Target, microtubule-associated protein 1 light chain 3 gamma from Osteoglossocephalai: MAPFEKSMEMMPFKQRKCLATRKDEVCSIRSKFPNKLPVIVERYIREKTLPLLDKTKFLVPSELTLGQFLCLLRNKIALDSSQTLFLLVAEKSMSCMSSSMGDIYSHHRDADGFLYITYASQEVFGAPQLAARLPS

Starting binder, a 117-residue nanobody (VHH): EVQLVESGGGLVQPGRSLTLSCAASGFNSGSYLMGWYRQAPGKQRELVAAIFASETGYADSVKGRFTISRDNAKNSIYLQMNSLRPEDTALYYCAADPLFWGGPDYWGQGTQVTVSS

A model of the two together, with the target as the first chain:
Amino acid sequence: MAPFEKSMEMMPFKQRKCLATRKDEVCSIRSKFPNKLPVIVERYIREKTLPLLDKTKFLVPSELTLGQFLCLLRNKIALDSSQTLFLLVAEKSMSCMSSSMGDIYSHHRDADGFLYITYASQEVFGAPQLAARLPS
Amino acid sequence: EVQLVESGGGLVQPGRSLTLSCAASGFNSGSYLMGWYRQAPGKQRELVAAIFASETGYADSVKGRFTISRDNAKNSIYLQMNSLRPEDTALYYCAADPLFWGGPDYWGQGTQVTVSS
Repeated sequence: MAPFEKSMEMMPFKQRKCLATRKDEVCSIRSKFPNKLPVIVERYIREKTLPLLDKTKFLVPSELTLGQFLCLLRNKIALDSSQTLFLLVAEKSMSCMSSSMGDIYSHHRDADGFLYITYASQEVFGAPQLAARLPS
Repeated sequence: EVQLVESGGGLVQPGRSLTLSCAASGFNSGSYLMGWYRQAPGKQRELVAAIFASETGYADSVKGRFTISRDNAKNSIYLQMNSLRPEDTALYYCAADPLFWGGPDYWGQGTQVTVSS
């Protein structure tokens, strides 16, 4: 990957694309997949140990539980069972693994139509957060 | 060479049960959200049940009646459908979804479930 393209991919999604573009992306994908939720998953900017995901844009069924999504993210990051994954969901505390992604989306989606999730290896101090920890 | 093969569909009376099977080959289904989808005539395809590791999820319309399960040794998933209703009539698909932009990577051919008296 070229250095410029790599640097751009490390910028937060909201800083890489303007609001109008982000809204257009949500509108376009939801017309094709109305029962799926557009989700942005990004590594916490000061995270030191967890790898970057190859892709940050997800299309998530509304019936999926938070626990299922967390397990799938652990697999994509290639975490072993001893490594902890914390999630910050739309600056709000989300601890119920049985919550559907549809309910989380309806309560925490951004004004652009995306749901933003941040991941980290430890609890984020001084920032809006809650970590969803999935032991299995 | 990747395949998802559904089986177990059929014609049943309301209130009866069916078990659907989906055999995966040519890939490691453990890296995917495995799910059952259904499409009734004139409707969009909808997710009915999904499984990843030990975590399961269900559409509200089937909670308490349908159960998804997995057999890792056979690289297979199953859908136990109890208390079937006429509105469960649909073509049922197995799918493997990495949850990236664009939807599932792999789909089966579908198996028909018809619930009528």

The site spanned a target strand from K57 to V60, the loop carrying P61, E63 and L64, and a helix running from G67 to K76. Target residues including I29, K36, P38 and F114 lay alongside. Numbering is sequential along each chain and follows no antibody scheme. All structures and binding outcomes were predictions from modeled interfaces, and none was measured.

## Trial 1: L99F

The predicted effect of L99F was unfavorable for binding. This CDR3 replacement kept the position hydrophobic but exchanged a branched side chain for a larger, flat ring. Neither the starting design nor the variant could be placed reliably on the target, so a poorer steric fit was only a possibility.

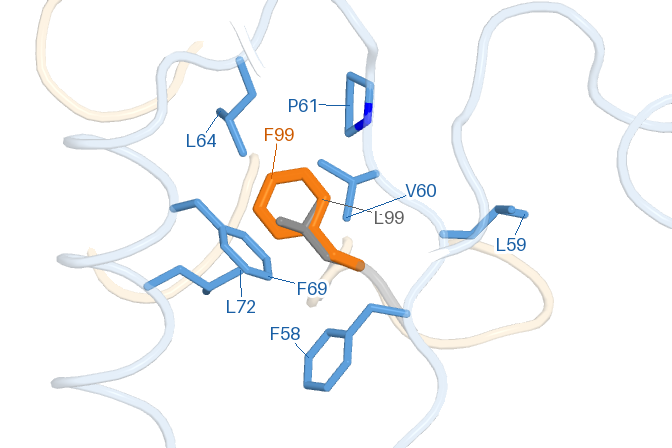
L99F is shown near target F58, P61, F69 and L72, with the old side chain gray, the new one orange and target residues blue. Each close-up shows one of several predicted models, with close polar atoms joined by dashes; the text follows the consensus of the predictions, so the two can differ.

## Trial 2: G102I

In the G102I variant, modeled binding was weaker than in the running best, which was still the starting design. Isoleucine adds bulk and restricts the backbone, so CDR3 may have lost a shape that glycine allowed. No dependable contacts were available to test this.

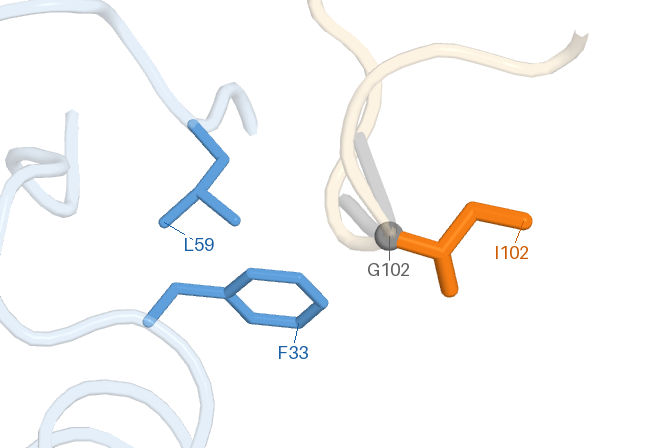
G102I is shown with target F33 and L59.

## Trial 3: T56G+G57Y+W101M

The T56G+G57Y+W101M variant lost predicted affinity. It shifted a glycine within CDR2, added a tyrosine there, and replaced a broad CDR3 ring with flexible methionine. The binding geometry remained uncertain, and the loss could not be assigned to any one replacement.

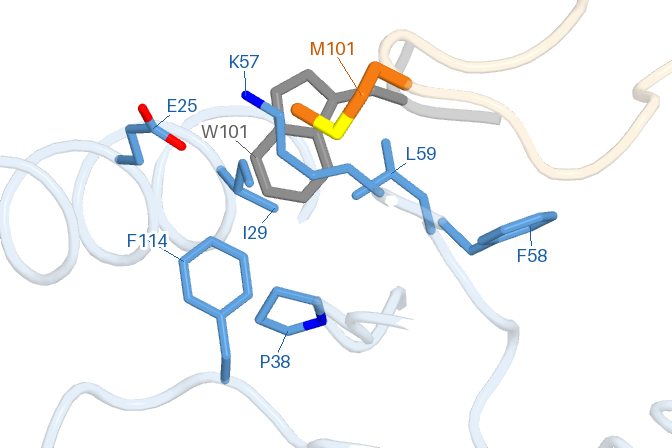
W101M is shown with target I29, P38, L59 and F114.

## Trial 4: E55H+W101M

Introduced into the starting design, E55H+W101M was a computed setback for binding. It removed a negative charge from CDR2 along with the CDR3 tryptophan. Sharing W101M with the previous trial hinted that the ring mattered, although neither trial isolated it or gave a reliable placement.

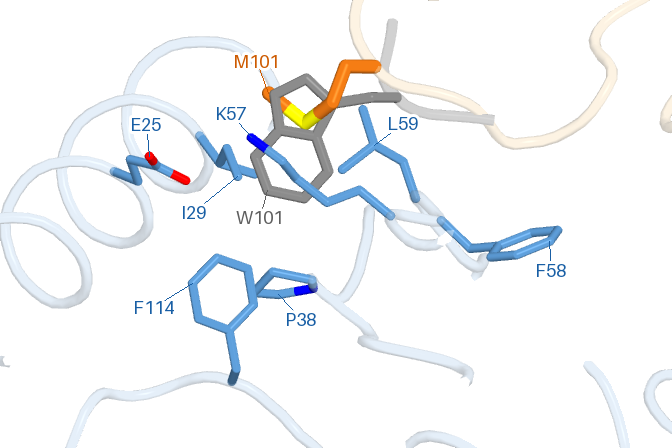
W101M is shown beside target E25, I29, K57 and L59.

## Trial 5: E55R+W101Y+P104D

With E55R+W101Y+P104D, the binder was expected to bind less tightly. The replacements reversed a CDR2 charge and, in CDR3, reduced the aromatic ring and exchanged proline for an acid. Keeping position 101 aromatic was not enough in this combination, and the uncertain structure did not show why.

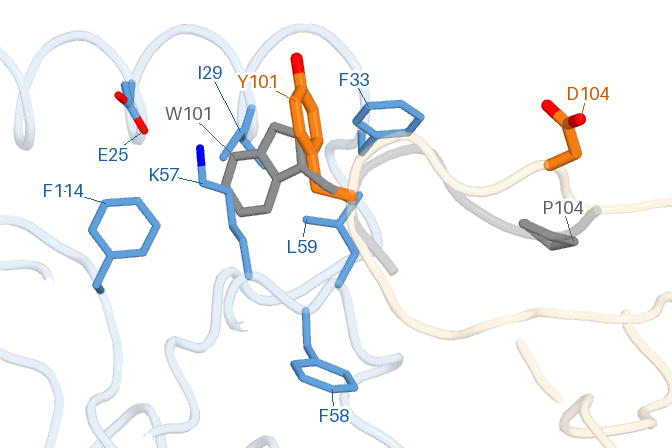
W101Y and P104D are shown with target I29, F33, L59 and F114.

## Trial 6: P104Q

The predicted effect of P104Q was roughly neutral for binding, and it was not carried forward. Contacts were again unresolved. Tolerance of a flexible, polar glutamine suggested that the starting design did not depend on proline's rigidity at this point in CDR3.

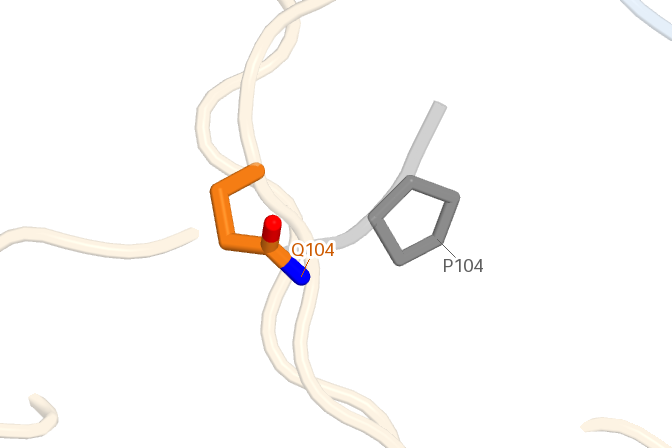
P104Q is shown with the old binder laid onto the new pose and no target residue close enough to draw.

## Trial 7: P98D+W101D

In the P98D+W101D variant, computed binding was weaker than in the running best. Two acids entered CDR3 close to its existing D97, at the expense of nonpolar rings. Lost hydrophobic surface or repulsion within the loop could have contributed, but the model was too uncertain to distinguish them.

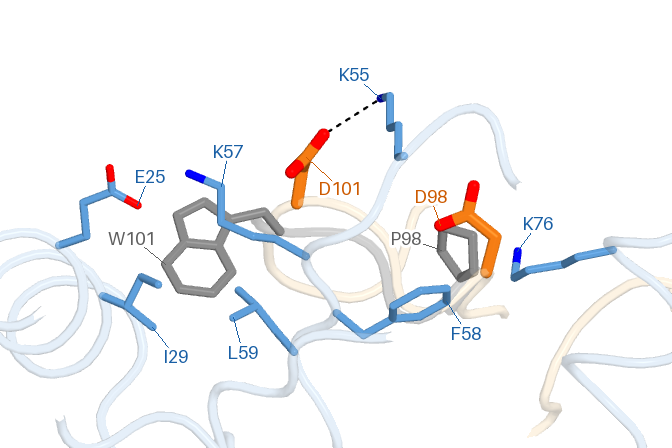
P98D and W101D are shown with target I29, K55, K57, L59 and K76.

## Trial 8: D97I

The D97I variant kept about the same predicted affinity, and the starting design remained the running best. A charged CDR3 side chain became branched and hydrophobic at no evident cost. Neither design had a well-defined position on the target from which to read contacts.

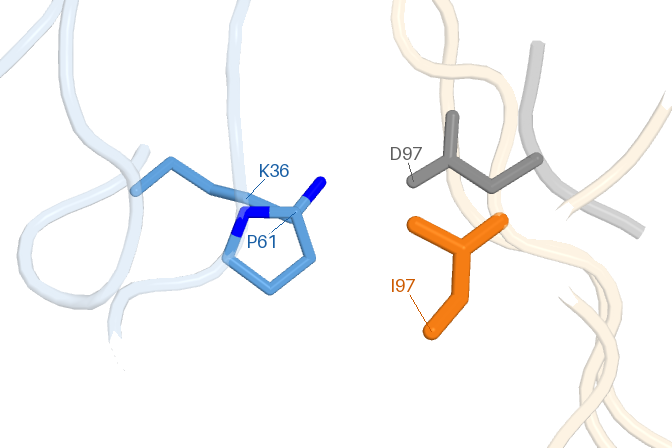
D97I is shown with target K36 and P61.

## Trial 9: D97S

Introduced at the same position, D97S was a predicted setback for binding. Loss of charge alone was an unlikely explanation, because isoleucine had been tolerated. Serine may have given up the charge without offering nonpolar surface in return, though no trustworthy contacts confirmed this.

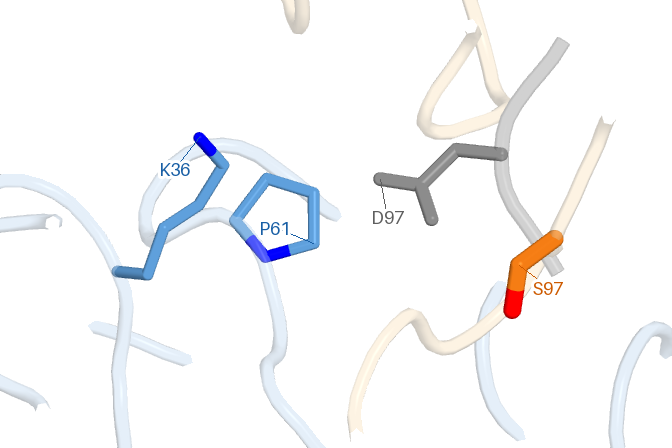
D97S is shown with target K36 and P61.

## Trial 10: L33Y+P98S

With L33Y+P98S, the binder was expected to bind more tightly, and this variant became the running best. The complex now had a well-defined arrangement. In CDR1, Y33 rested against target P61, while the backbone of S98 in CDR3 formed a hydrogen bond to target K76.

Aromatic rings pack well against proline, and removing a proline from the binder may have freed its loop to approach the target. Because the replacements arrived together, neither could be credited alone.

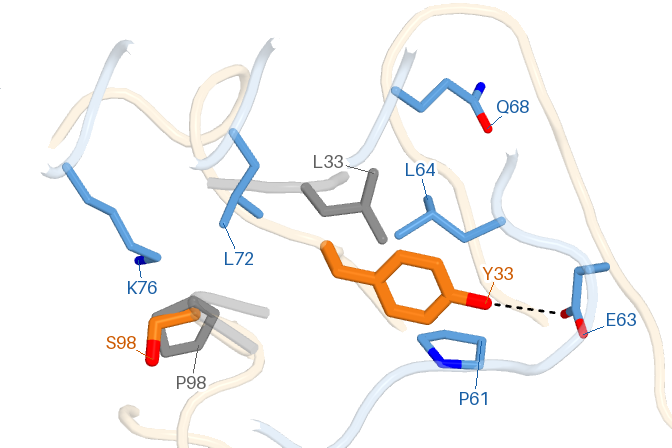
L33Y and P98S are shown with target P61, L64, Q68 and K76.

## Trial 11: L99W

The predicted effect of L99W was strongly unfavorable for binding. In the running best, binder L99 made a backbone-to-backbone hydrogen bond with target L59 and lay against target P61 and L72. With tryptophan, the binder could no longer be placed reliably.

Together with the earlier L99F result, this suggested a space between strand and helix that accepted leucine but not a bulky ring. Crowding there could also have disturbed the backbone pairing.

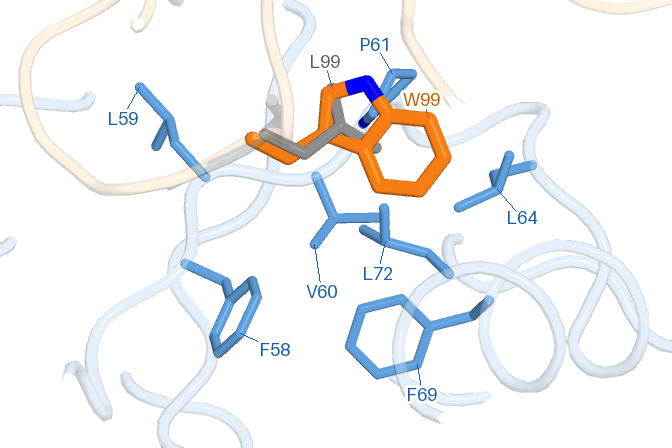
L99W is shown among target L59, V60, P61, F69 and L72.

## Trial 12: F52A

In the F52A variant, modeled binding was stronger than in the running best, and the replacement was kept alongside L33Y+P98S. F52 in CDR2 had contacted target L72, whereas alanine contacted both Q68 and L72 of that helix. Binder A53 also gained contact with target C71, and binder W101 with target L59. The smaller side chain probably let CDR2 settle closer to the helix.

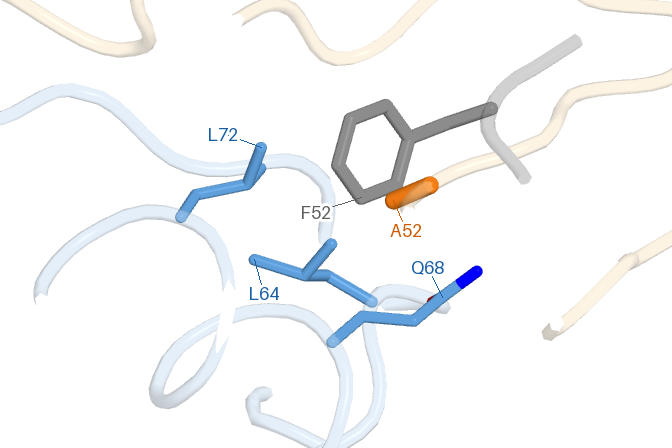
F52A is shown with target L64, Q68 and L72.

## Trial 13: Y33V+G102F

The Y33V+G102F variant suffered a large loss of predicted affinity. Binder Y33 had covered target P61 and L64, and the backbone of binder G102 had hydrogen-bonded to target K36. The variant had no dependable binding geometry.

Valine may have been too short to reach the target loop, and phenylalanine may have distorted CDR3, in keeping with the G102I result. Their separate contributions were unknown.

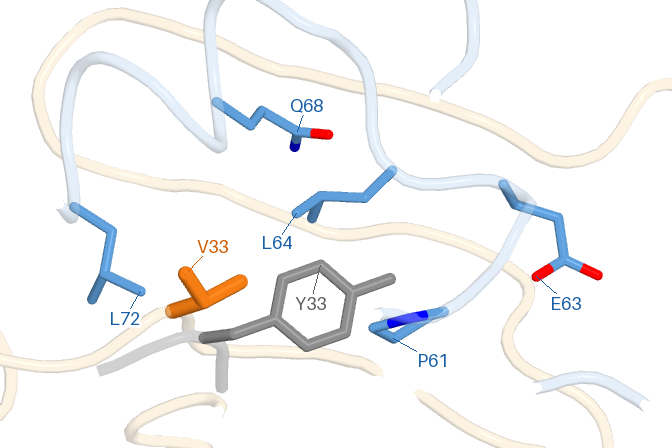
Y33V is shown with target P61, E63, L64 and Q68.

## Trial 14: G57S+D97I+F100D

Introduced into the running best, G57S+D97I+F100D was a large predicted improvement for binding, and all three replacements were carried forward. In CDR2, G57 had made no consistent contact, whereas serine hydrogen-bonded to target Q68. In CDR3, D97I traded a salt bridge with target K36 for packing against target P61. Binder F100 had lain against target K55, F58 and K76, while aspartate only grazed target K55, L59 and K76.

Elsewhere, binder Y33 gained contact with target Q68, and binder E55 with target G67 and C71. Binder L99 lost its contact with target P61, and two backbone hydrogen bonds disappeared, from binder S98 to target K76 and from binder W101 to target K57.

The pattern suggested a firmer hold on the helix, with D100 perhaps suited to the nearby target lysines. D97I alone had been neutral in the starting design, and no variant separated the three replacements in this background.

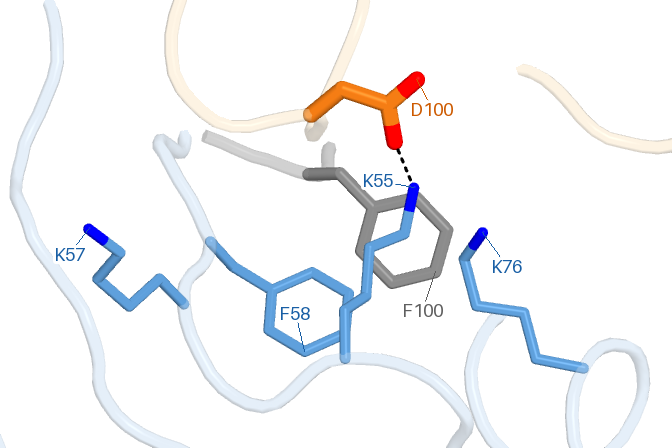
F100D is shown with target K55, K57, F58 and K76.

## Trial 15: A52F+A53G

With A52F+A53G, the binder was expected to bind far less tightly. The restored phenylalanine contacted target C71 and L72 in place of Q68 and L72, and glycine kept only a trace of the contact that binder A53 had made with target C71. Binder Y33 also lost its packing against target Q68, and binder L99 against target F69. The ring may have displaced the binder along the helix while glycine removed a useful methyl group.

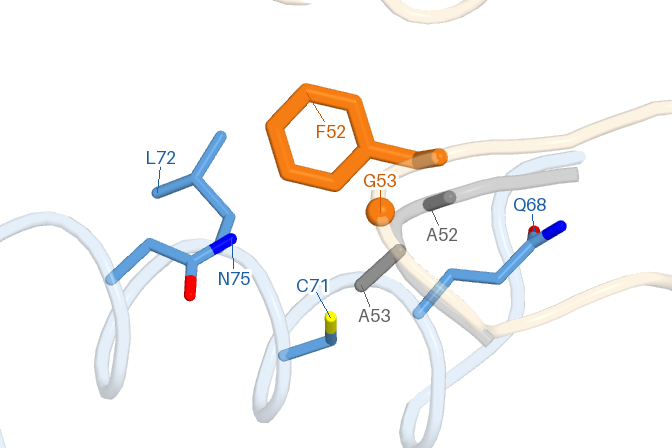
A52F and A53G are shown with target Q68, C71, L72 and N75.

## Trial 16: S54F

The predicted effect of S54F was unfavorable for binding. S54 in CDR2 had only brushed target C71, whereas phenylalanine packed against it and against P135 and S136 at the end of the target chain. Binder Y37 also gained a hydrogen bond to target E63. These added contacts did not explain the loss, although packing against a potentially mobile chain end may be worth little.

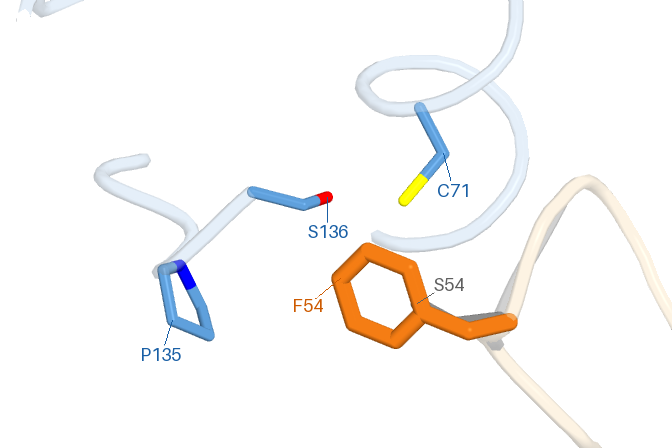
S54F is shown with target C71, P135 and S136.

## Trial 17: A52F+S54T

In the A52F+S54T variant, computed binding was weaker than in the running best. Binder F52 again met target C71 and L72 without Q68, and threonine made no lasting contact. Binder L99 gained target P61 but lost F69, and binder E55 lost target G67. The recurring changes were consistent with a large residue at position 52 altering how the binder sat on the helix, though S54T could have contributed.

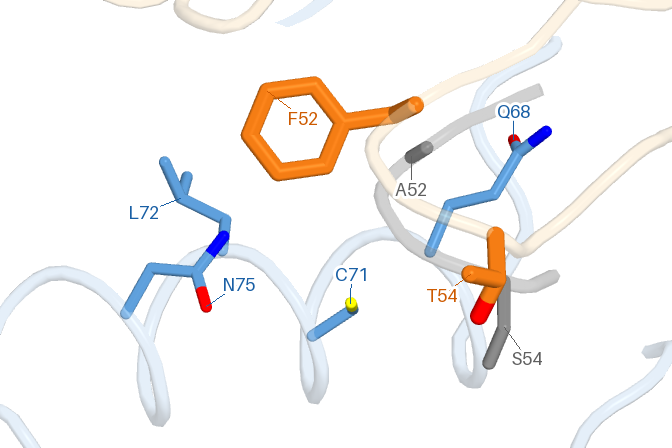
A52F and S54T are shown with target Q68, C71, L72 and N75.

## Trial 18: S29I+A52F+A53G

The S29I+A52F+A53G variant lost predicted affinity. Binder position 29, in CDR1, made no consistent contact as either serine or isoleucine. Binder F52 reached target Q68, C71 and L72, but G53 lost contact with the target, and binder L99 again exchanged target F69 for P61.

The loss was smaller than with A52F+A53G alone. Retained packing on target Q68 may have helped, but no direct contact explained the influence of S29I.

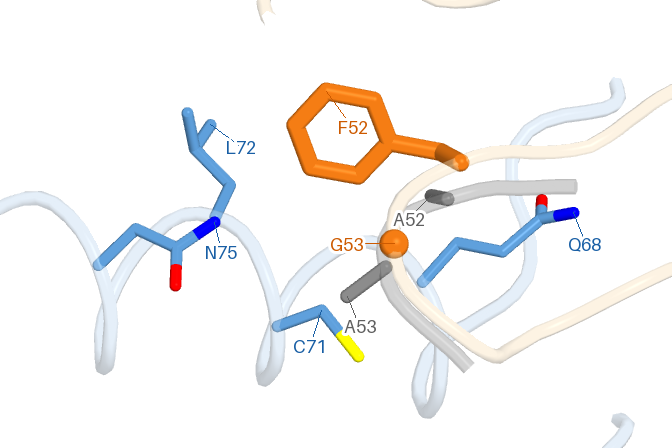
A52F and A53G are shown beside target Q68, C71, L72 and N75.

## The final design and what the target favored

The best design overall came from trial 14 and carried L33Y+F52A+G57S+D97I+P98S+F100D. Its interface was modeled with confidence, and its predicted binding was far better than that of the start.

Final sequence: EVQLVESGGGLVQPGRSLTLSCAASGFNSGSYYMGWYRQAPGKQRELVAAIAASETSYADSVKGRFTISRDNAKNSIYLQMNSLRPEDTALYYCAAISLDWGGPDYWGQGTQVTVSS

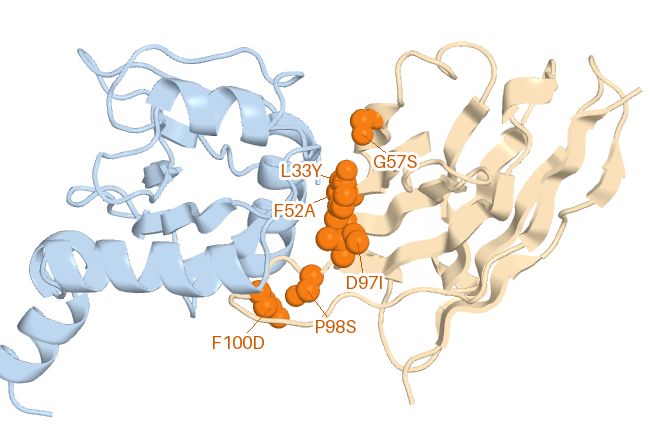
The whole final complex is shown with the target pale blue, the binder pale orange and the side chains that differ from the start as orange spheres.

Along the target strand, the predictions favored leucine at binder position 99 and tryptophan at 101. L99 paired its backbone with target L59 and packed against target V60, F69 and L72. W101 covered target I29, P38, K57, F58, L59 and F114, and every variant lacking it fared worse, although it was never replaced alone. Target K36 took polar partners, a hydrogen bond with the backbone of binder S98 and a salt bridge with binder D105.

At the target loop, the favored design placed aromatic Y33 and aliphatic I97 against target P61, with framework L47 against target E63. At the helix, it used small CDR2 side chains: A52 against target Q68 and L72, and A53 against target C71. Target Q68 was hydrogen-bonded by binder S57 and through backbone bonds with binder A50 and E55. Binder position 100 did not need a ring in this combination.

The predictions argued against aromatic side chains at binder positions 52, 54 and 99, and against bulky replacements for G102. Overall, they favored large rings at 33 and 101, a closely fitting leucine at 99, and a low-profile CDR2 surface able to hydrogen-bond to the target helix.